# Redesigning a helical minibinder against a GST C-terminal domain protein

## The starting design

The target is a GST C-terminal domain-containing protein from Alphaproteobacteria, possibly one domain of a longer chain. Every structure and every binding outcome described here comes from computational prediction, not from experiment.

Target sequence: MLPADARLRARARETSRFHDTRLEPLLRGCFAHVAPATRDLEIVSANLSLLEKRLGQLALMVAPSPLLFGDQLTITDCGFVPSFALMKTLSGVFDFDLKMPQKLADYESALTAHPSVAAHNTAYYAALEAWVASKFA

The binder is a 90-residue helical minibinder, rich in lysine and glutamate. Its third helix starts near W57 and runs to about T73. A short loop holding D74 and D75 leads into the fourth helix, which carries D78 and E81.

Starting binder sequence: SNEVLKEFKKLLKKLIKRIEKDYKDEKKRKEIIKLAKKIKKFVDENSEEFEKNGLDWGEIESALEFVAILLTTDDWEDAKEALEELKEVV

This is the structural model for those sequences.
């Protein structure tokens, strides 16, 4: 559900565009590197370091309370659900200590605790685990 | 009735040129950031004219917010690229 206020709608679009164009591609750029045989750690490190910078920029753009636009889950929040899962999964695969601004760590906690997200994430993390395992076989 | 749009395009070109010329001068970076914020205010104040001309005000405002953040975090090449993309849409 999108915010009803025109200013909030502009903020929601801005945040989604930032996510889709500046955050998510850095995660996707690591996919080819999950398999050890095709892994280039310099490219992975560059992508994840830039992701840290982009998370710092996101922290300047948003003021979650506790979700992006209050207590109710919106479409804008939903875009971050797979990206947070990938950040956790890929950081583990590459043994990378991804620094997350506290504001966004708190947001992630609130988002993943939301009942609709928690119900979705069980299956999603299982699929990510299977996907990673398939790259090590 | 595209006087607002002509002024906006002029301001975008000016910002791009200021970035290209003055990016490395720390004192002038503050002027560049101030110009970016002025352009965002111009867009905020003229939302109806942007919509009247078939432009998505929300997308333009979001792009300028992003540019301002990039300039603040010293991502000048990314900021210039975002501005060039915006110029192509307008």
């Amino acid at each position: 559900m999108l915010p009803a206020d025109a200013r909030l709608r502009a903020r929601a679009r801005e945040t989604s565009r930032f996510h889709d164009t500046r955050l998510e591609p850095l995660l996707r750029g690591c996919f080819a590197h999950v398999a050890p045989a095709t892994r280039d750690l310099e490219i992975v490190s560059a992508n994840l370091s830039l992701l840290e910078k982009r998370l710092g920029q996101l922290a300047l753009m948003v003021a979650p309370s506790p979700l992006l636009f209050g207590d109710q889950l919106t479409i804008t929040d939903c875009g971050f659900v797979p990206s947070f899962a990938l950040m956790k999964t890929l950081s583990g695969v590459f043994d990378f200590d991804l620094k997350m601004p506290q504001k966004l760590a708190d947001y992630e906690s609130a988002l993943t605790a939301h009942p609709s997200v928690a119900a979705h994430n069980t299956a999603y993390y299982a699929a990510l685990e299977a996907w990673v395992a398939s790259k090590f076989a | 009735s595209n006087e607002v749009l002509k002024e906006f395009k002029k301001l975008l070109k000016k910002l791009i040129k200021r970035i290209e010329k003055d990016y490395k001068d720390e004192k002038k970076r503050k002027e560049i950031i101030k110009l970016a914020k002025k352009i965002k205010k111009f867009v905020d104040e003229n939302s109806e004219e942007f919509e009247k001309n078939g432009l998505d005000w929300g997308e333009i405002e979001s792009a300028l917010e992003f540019v301002a953040i990039l300039l603040t975090t010293d991502d000048w090449e990314d900021a210039k690229e975002a501005l060039e993309e915006l110029k192509e849409v307008v």

The model does not settle on a trustworthy placement for this design against the target, so its contacts cannot be read at the outset. It serves as the first reference, and each variant below is compared with the best design so far.

## E65G + D75T

This variant removes two acidic side chains, one on helix 3 and one in the loop after it. It is a poorer predicted binder, and the reference stays as it is. Neither the old pose nor the new one is reliable enough to show what either residue touches. The loss of two negative charges may matter, but the pair cannot be separated and the contacts offer no explanation.

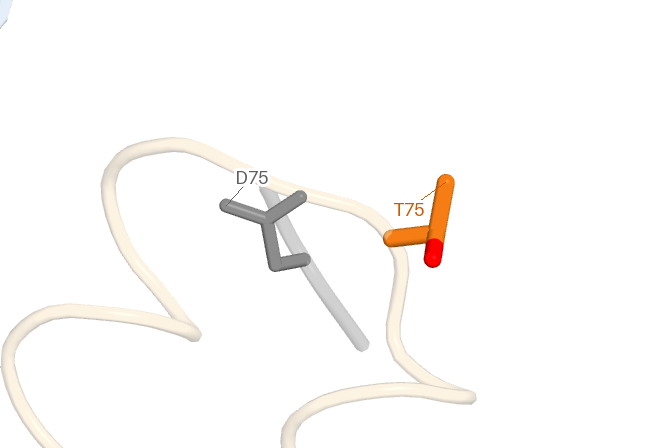
Close-up of D75T, with the old binder laid onto the new pose, the old side chain in gray and the new one in orange; no target residue, which would be blue, is close enough to be drawn. Each close-up shows one of several predicted models, with close polar atoms joined by dashes; a bond that most other predictions lack is treated as absent in the text.

## W57M

At the start of helix 3, the swap trades a broad aromatic side chain for a flexible, unbranched one. The variant is a poorer predicted binder and is not carried forward. Again there is no dependable pose on either side of the comparison. Loss of the aromatic surface is a plausible cause, though the model shows no contact that would confirm it.

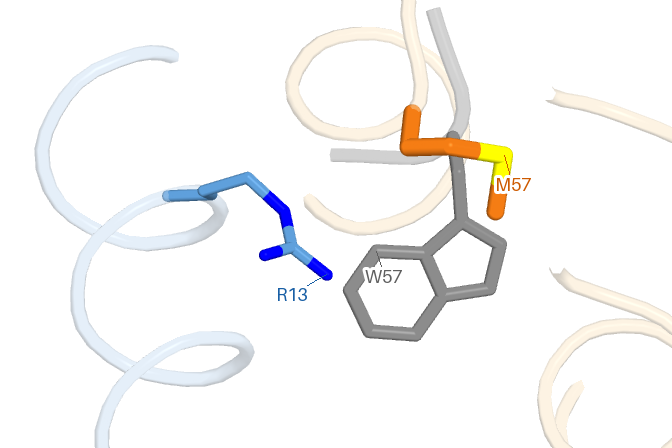
Close-up of W57M, with the old binder laid onto the new pose and target residue R13 drawn.

## L70S

Near the end of helix 3, a greasy leucine becomes a small polar serine. As a predicted binder the variant is level with the reference, which is kept. S70 makes no lasting contact with the target, and L70 has no reliable contacts to compare it with. The result therefore says little about what this position needs.

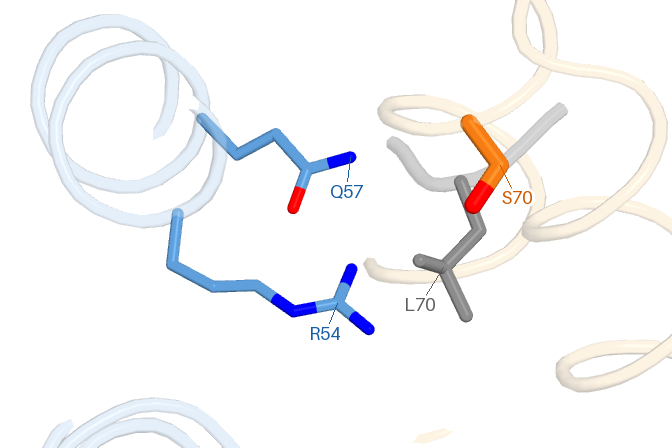
Close-up of L70S, with target residues R54 and Q57 drawn.

## E59P + D75R

One swap puts a proline inside helix 3; the other reverses the charge of the loop aspartate. Together they make a poorer predicted binder, and the reference is unchanged. Proline commonly disturbs a helix, which may contribute, but the charge reversal came with it and neither is isolated. The poses are too uncertain to assign contacts before or after.

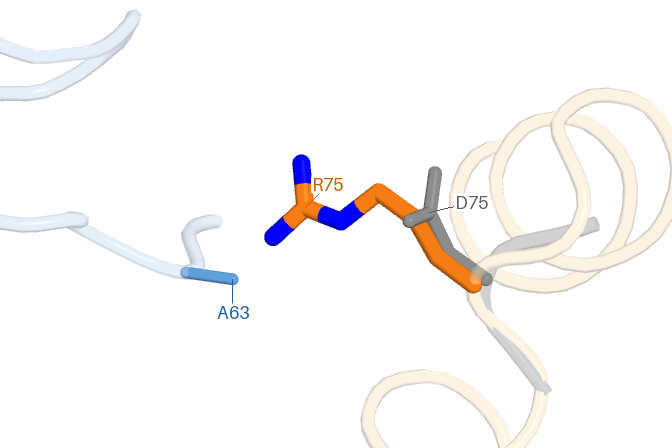
Close-up of D75R, with the old binder laid onto the new pose and target residue A63 drawn.

## G58A

This swap adds a single methyl group near the start of helix 3. The variant is a far better predicted binder and becomes the new reference. Where G58 had no readable contact, A58 now packs against the target's A6, within a pose that can be interpreted. Alanine generally favors a helix more than glycine does, so a firmer helix together with a small new contact is a reasonable inference.

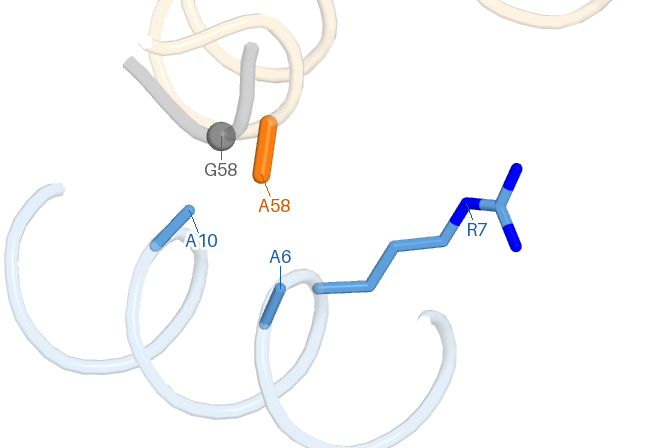
Close-up of G58A, with the old binder laid onto the new pose and target residues A6, R7 and A10 drawn.

## D74H

In the loop between helices 3 and 4, an acidic side chain gives way to histidine. The variant matches the reference as a predicted binder, so the reference stays. Neither D74 nor H74 holds a lasting contact with the target, which fits the lack of any clear effect.

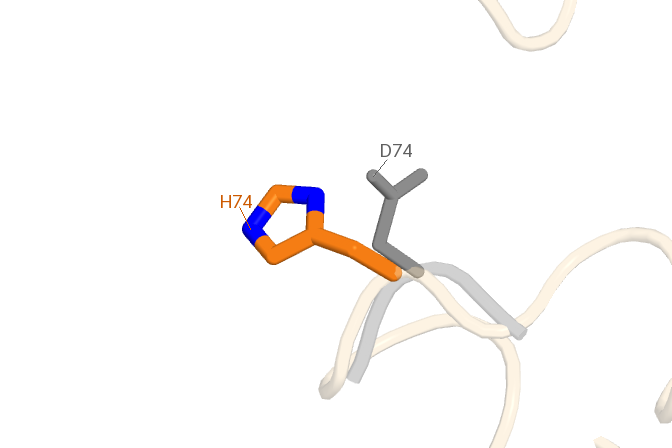
Close-up of D74H, where no target residue is close enough to be drawn.

## F66M + D75Q

Here the aromatic residue in the middle of helix 3 becomes methionine, and the loop aspartate becomes its uncharged relative. The variant is a far poorer predicted binder and is set aside.

In the reference, F66 packs against the target's E14, F18, R22 and M61; M66 keeps all of these except R22. D75 forms a salt bridge with K53 and a hydrogen bond to Q57, while Q75 has only slight contact with either. E59 gains packing against R13, evidently without making up the difference. Losing the aromatic ring and losing the negative charge are both plausible causes, and this pair cannot divide the blame.

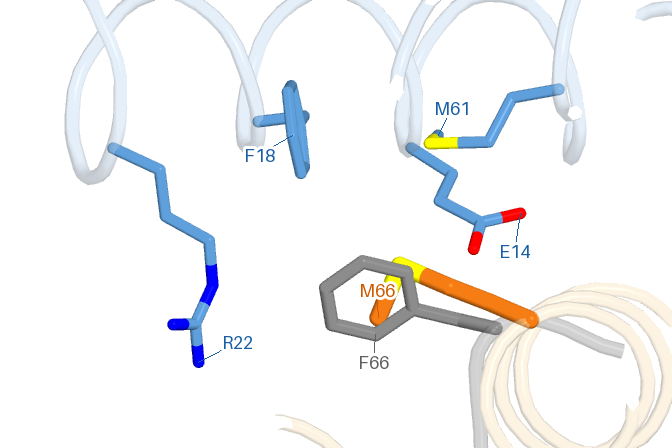
Close-up of F66M, with target residues E14, F18, R22 and M61 drawn.

## D78S

On helix 4, an acidic side chain is replaced by a small, neutral, polar one. The variant is a better predicted binder and becomes the reference.

D78 had salt bridges with the target's R22 and R54, whereas S78 keeps only a hydrogen bond to R22. Nearby, D75 moves its salt bridge from K53 to R54, and D56 loses its salt bridge with R13. On a simple count of charge pairs this looks like a loss, so the contacts do not explain the gain.

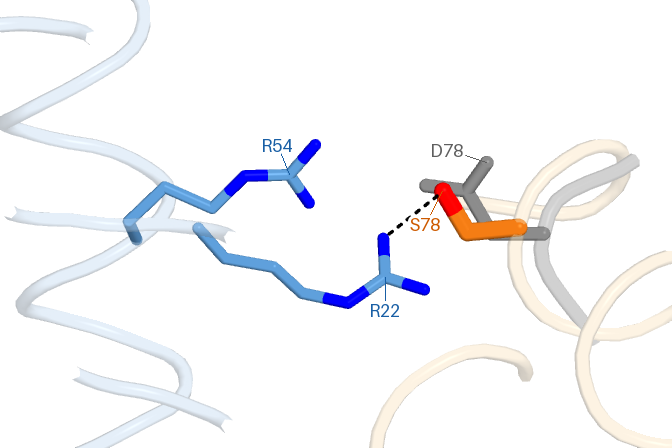
Close-up of D78S, with target residues R22 and R54 drawn.

## S62I + V67I

Both swaps enlarge the greasy surface of helix 3. The variant is a better predicted binder, and both changes are carried into the new reference.

S62 packed only against the target's A10; I62 reaches A10, R11 and E14. Position 67 has no lasting target contact with either side chain. Elsewhere, D56 regains its salt bridge with R13. E59 trades packing on A10 for packing on E14, whose like charge is also close, and F66 gives up F18 and R22. The wider contact of I62 is the likelier source of the gain, but the two swaps were not tried apart.

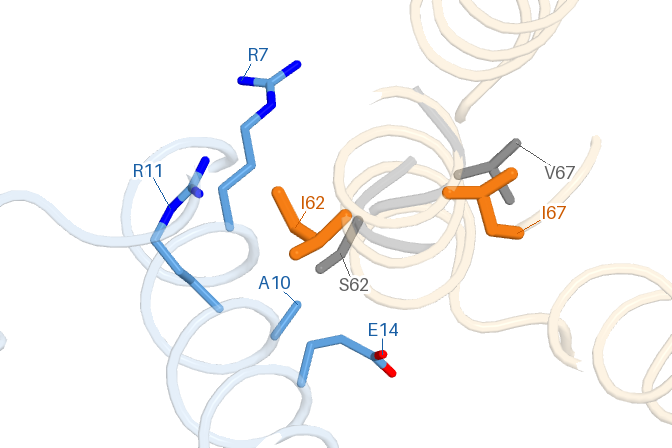
Close-up of S62I and V67I, with target residues R7, A10, R11 and E14 drawn.

## A58G + S78D

This variant returns two positions to their starting residues while keeping I62 and I67. It is a far poorer predicted binder, and the reference keeps A58 and S78.

A58 packs on the target's A6, while G58 has only faint contact with L2 and A10. S78 hydrogen-bonds to R22 and R54; D78 packs on R22 and restores salt bridges with both arginines. Three other contacts disappear: W57 on P3, E61 on R7 and L70 on M61. Restored charge pairs evidently do not rescue the design, though the cost of each reversal is not isolated here.

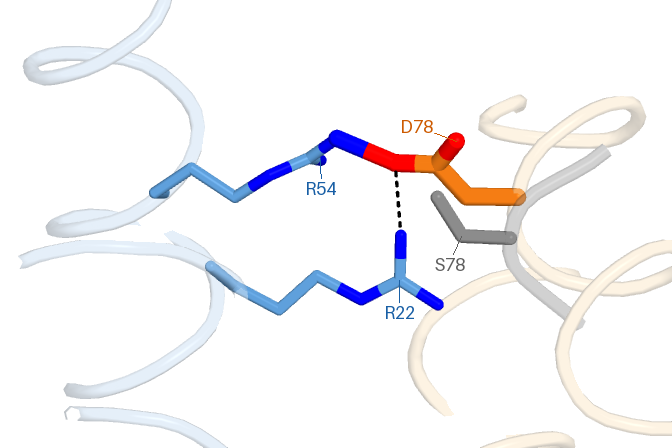
Close-up of S78D, with target residues R22 and R54 drawn.

## E59D + F66L

One swap shortens an acidic side chain; the other replaces an aromatic ring with a smaller greasy group. The variant is a far poorer predicted binder and is not adopted.

E59 forms salt bridges with the target's R13 and R17 and packs on E14 despite the like charge. D59 keeps only the bridge to R13, which fits its shorter reach. F66 packs on E14, T15 and M61, whereas L66 touches F18 and M61. Packing by W57 and E61 on R7, and by L70 on M61, is also lost. The two swaps remain entangled in this result.

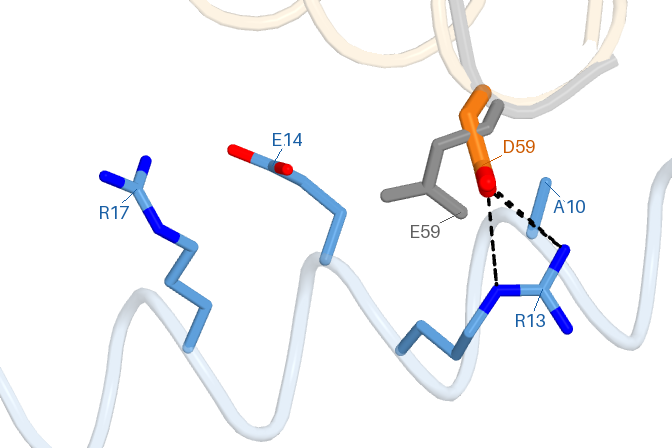
Close-up of E59D, with target residues A10, R13, E14 and R17 drawn.

## D44F

On helix 2, this swap exchanges a negative charge for an aromatic ring. The variant is on a par with the reference as a predicted binder, and the reference is retained. D44 forms a salt bridge with the target's R7; F44 packs on P3 and R7 instead, while E61 loses its packing on R7. One kind of contact seems to stand in for the other.

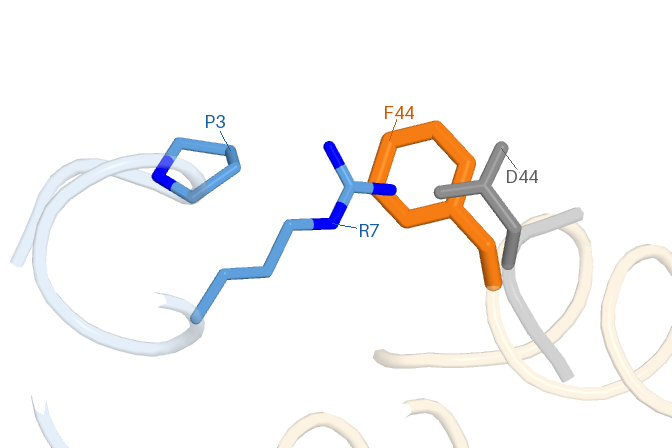
Close-up of D44F, with target residues P3 and R7 drawn.

## F66L

This is the helix 3 swap from the earlier pair, now made alone. It gives a far poorer predicted binder, so F66 stays. Packing on the target's E14 and T15 is replaced by packing on F18, M61 is kept, and L70 loses its hold on M61. The swap is enough for a large predicted loss without E59D. The smaller, non-aromatic side chain probably fills this part of the interface less well.

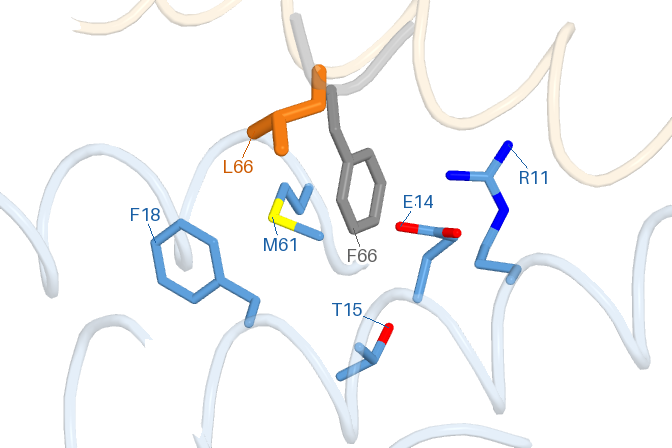
Close-up of F66L, with target residues R11, E14, T15, F18 and M61 drawn.

## E65R

A negative side chain on helix 3 becomes a positive one. The variant is a far poorer predicted binder, and the reference stands. E65 forms a salt bridge with the target's R11, while R65 sits near the like charges of R7 and R11. I69 gains packing on Q57, but D44 loses its salt bridge with R7, and W57 and E61 lose packing on P3 and R7 respectively. Charge repulsion is the natural inference.

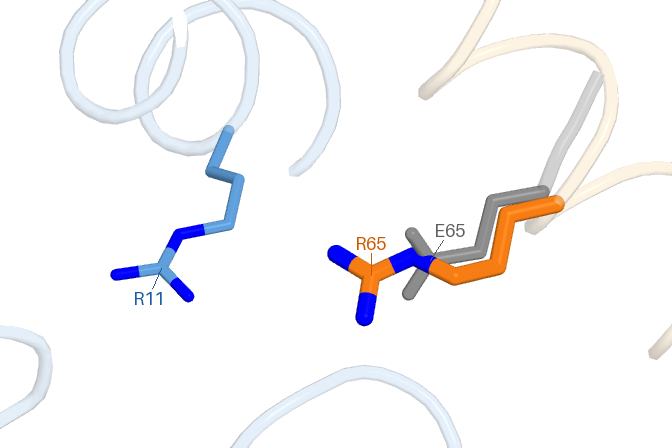
Close-up of E65R, with target residue R11 drawn.

## E65K

The same position now receives lysine, the other long, positively charged side chain. This too is a far poorer predicted binder, and E65 is kept. K65 has no lasting target contact, so the salt bridge with R11 is simply gone. W57 shifts its packing from P3 to L2, A58 loses A6, and E61 loses R7. A positive charge appears unwelcome beside this arginine-rich stretch of the target.

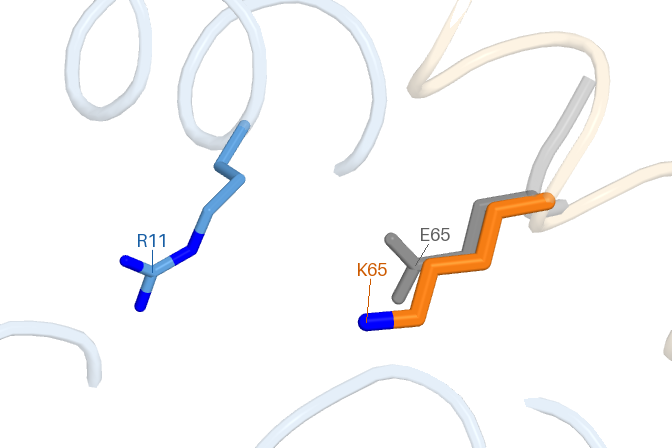
Close-up of E65K, with target residue R11 drawn.

## D44I + E81A

Two acidic side chains, on helices 2 and 4, are replaced by greasy ones. The variant is a poorer predicted binder and is left behind. D44's salt bridge with the target's R7 disappears, and I44 finds no lasting contact. E81's salt bridge with R22 shrinks to a faint touch from A81. W57 loses packing on P3 and R7, and E61 loses it on R7. Lost charge pairing fits the result, but the share of each swap is unknown.

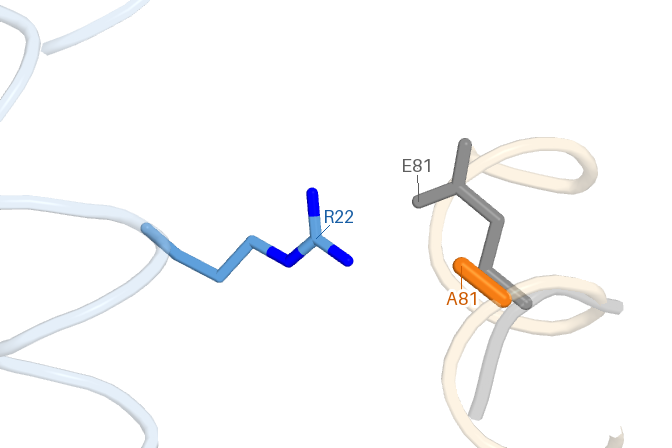
Close-up of E81A, with target residue R22 drawn.

## L70M

Near the end of helix 3, one greasy side chain replaces another. The variant is about equal to the reference as a predicted binder, and L70 remains. L70 packs on the target's Q57 and M61; M70 keeps only Q57. F66 gains F18, while E59 moves its packing from E14 to A10 and E61 loses R7. Similar greasy character may be why the exchange is tolerated.

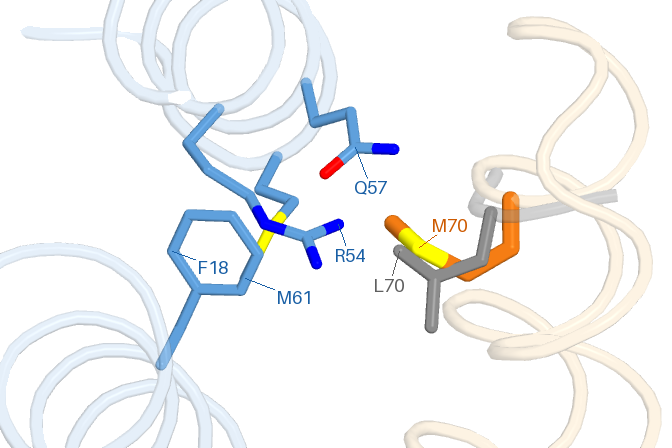
Close-up of L70M, with target residues F18, R54, Q57 and M61 drawn.

## A58L

This swap makes the small side chain near the start of helix 3 much larger. The variant is a poorer predicted binder, and A58 is kept. L58 packs on the target's R7 as well as A6, and the backbone of S78 gains a hydrogen bond to R22. Yet D44 loses its salt bridge with R7, and W57 loses its packing on P3 and R7. The extra bulk may displace these neighbors.

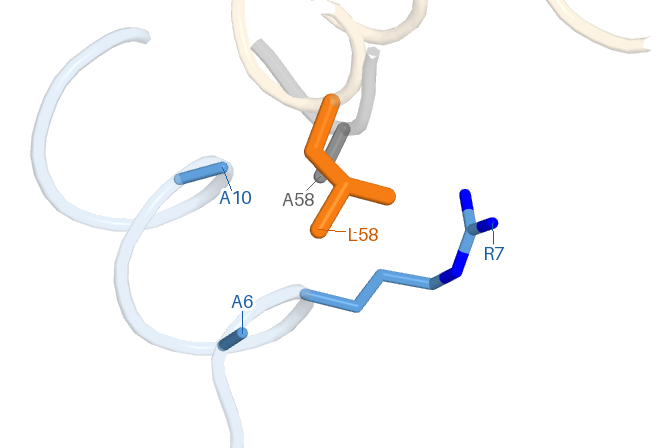
Close-up of A58L, with target residues A6, R7 and A10 drawn.

## The best design

The best design is the standing reference, which carries G58A, S62I, V67I and D78S. It is a far better predicted binder than the starting design, and its modelled pose is confident.

Final binder sequence: SNEVLKEFKKLLKKLIKRIEKDYKDEKKRKEIIKLAKKIKKFVDENSEEFEKNGLDWAEIEIALEFIAILLTTDDWESAKEALEELKEVV

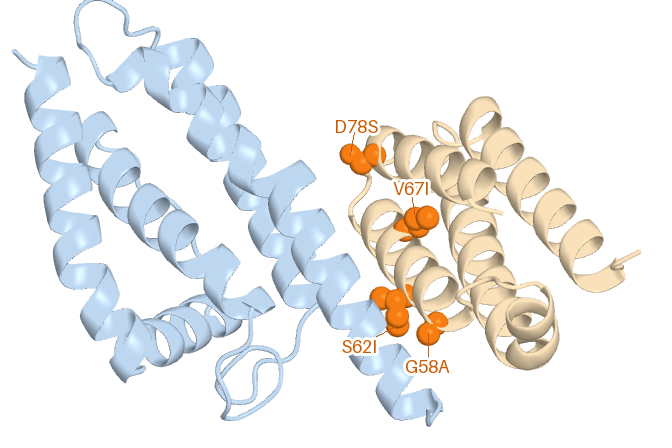
The whole final complex, with the target in pale blue, the binder in pale orange and the side chains that differ from the start shown as orange spheres.

## What this target wants from a binder

The predictions favor laying helix 3 against the target's arginine-rich helical surface, with support from helices 2 and 4 and the loops. Acidic side chains suit much of this surface: in the final model, D56 pairs with R13, E59 with R13 and R17, E61 with R7, and E65 with R11. The evidence is firmest at position 65, where both lysine and arginine are strongly disfavored. E59 and D75 also look useful, but their swaps were always paired with others, so their own worth is unsettled.

More negative charge is not always better. Serine is favored over aspartate at position 78, even though aspartate forms salt bridges there. At position 44, aspartate and phenylalanine are predicted to do equally well, while the poorer result with isoleucine also involved the loss of E81.

Between the charges, the interface wants well-sized greasy contacts. Position 66 favors phenylalanine, and leucine is a costly substitute. Position 58 favors alanine: leucine is poorer, and glycine was far poorer in the starting design. Isoleucine at 62 is promising, though it was tested only alongside V67I. Leucine or methionine serves at 70, and the serine result there came without a reliable starting pose. Tryptophan at 57 is worth keeping, since methionine was poorer, although that comparison also lacked a clear pose.

The predictions therefore advise against placing positive charge near R7 and R11, shrinking F66, or adding bulk at position 58.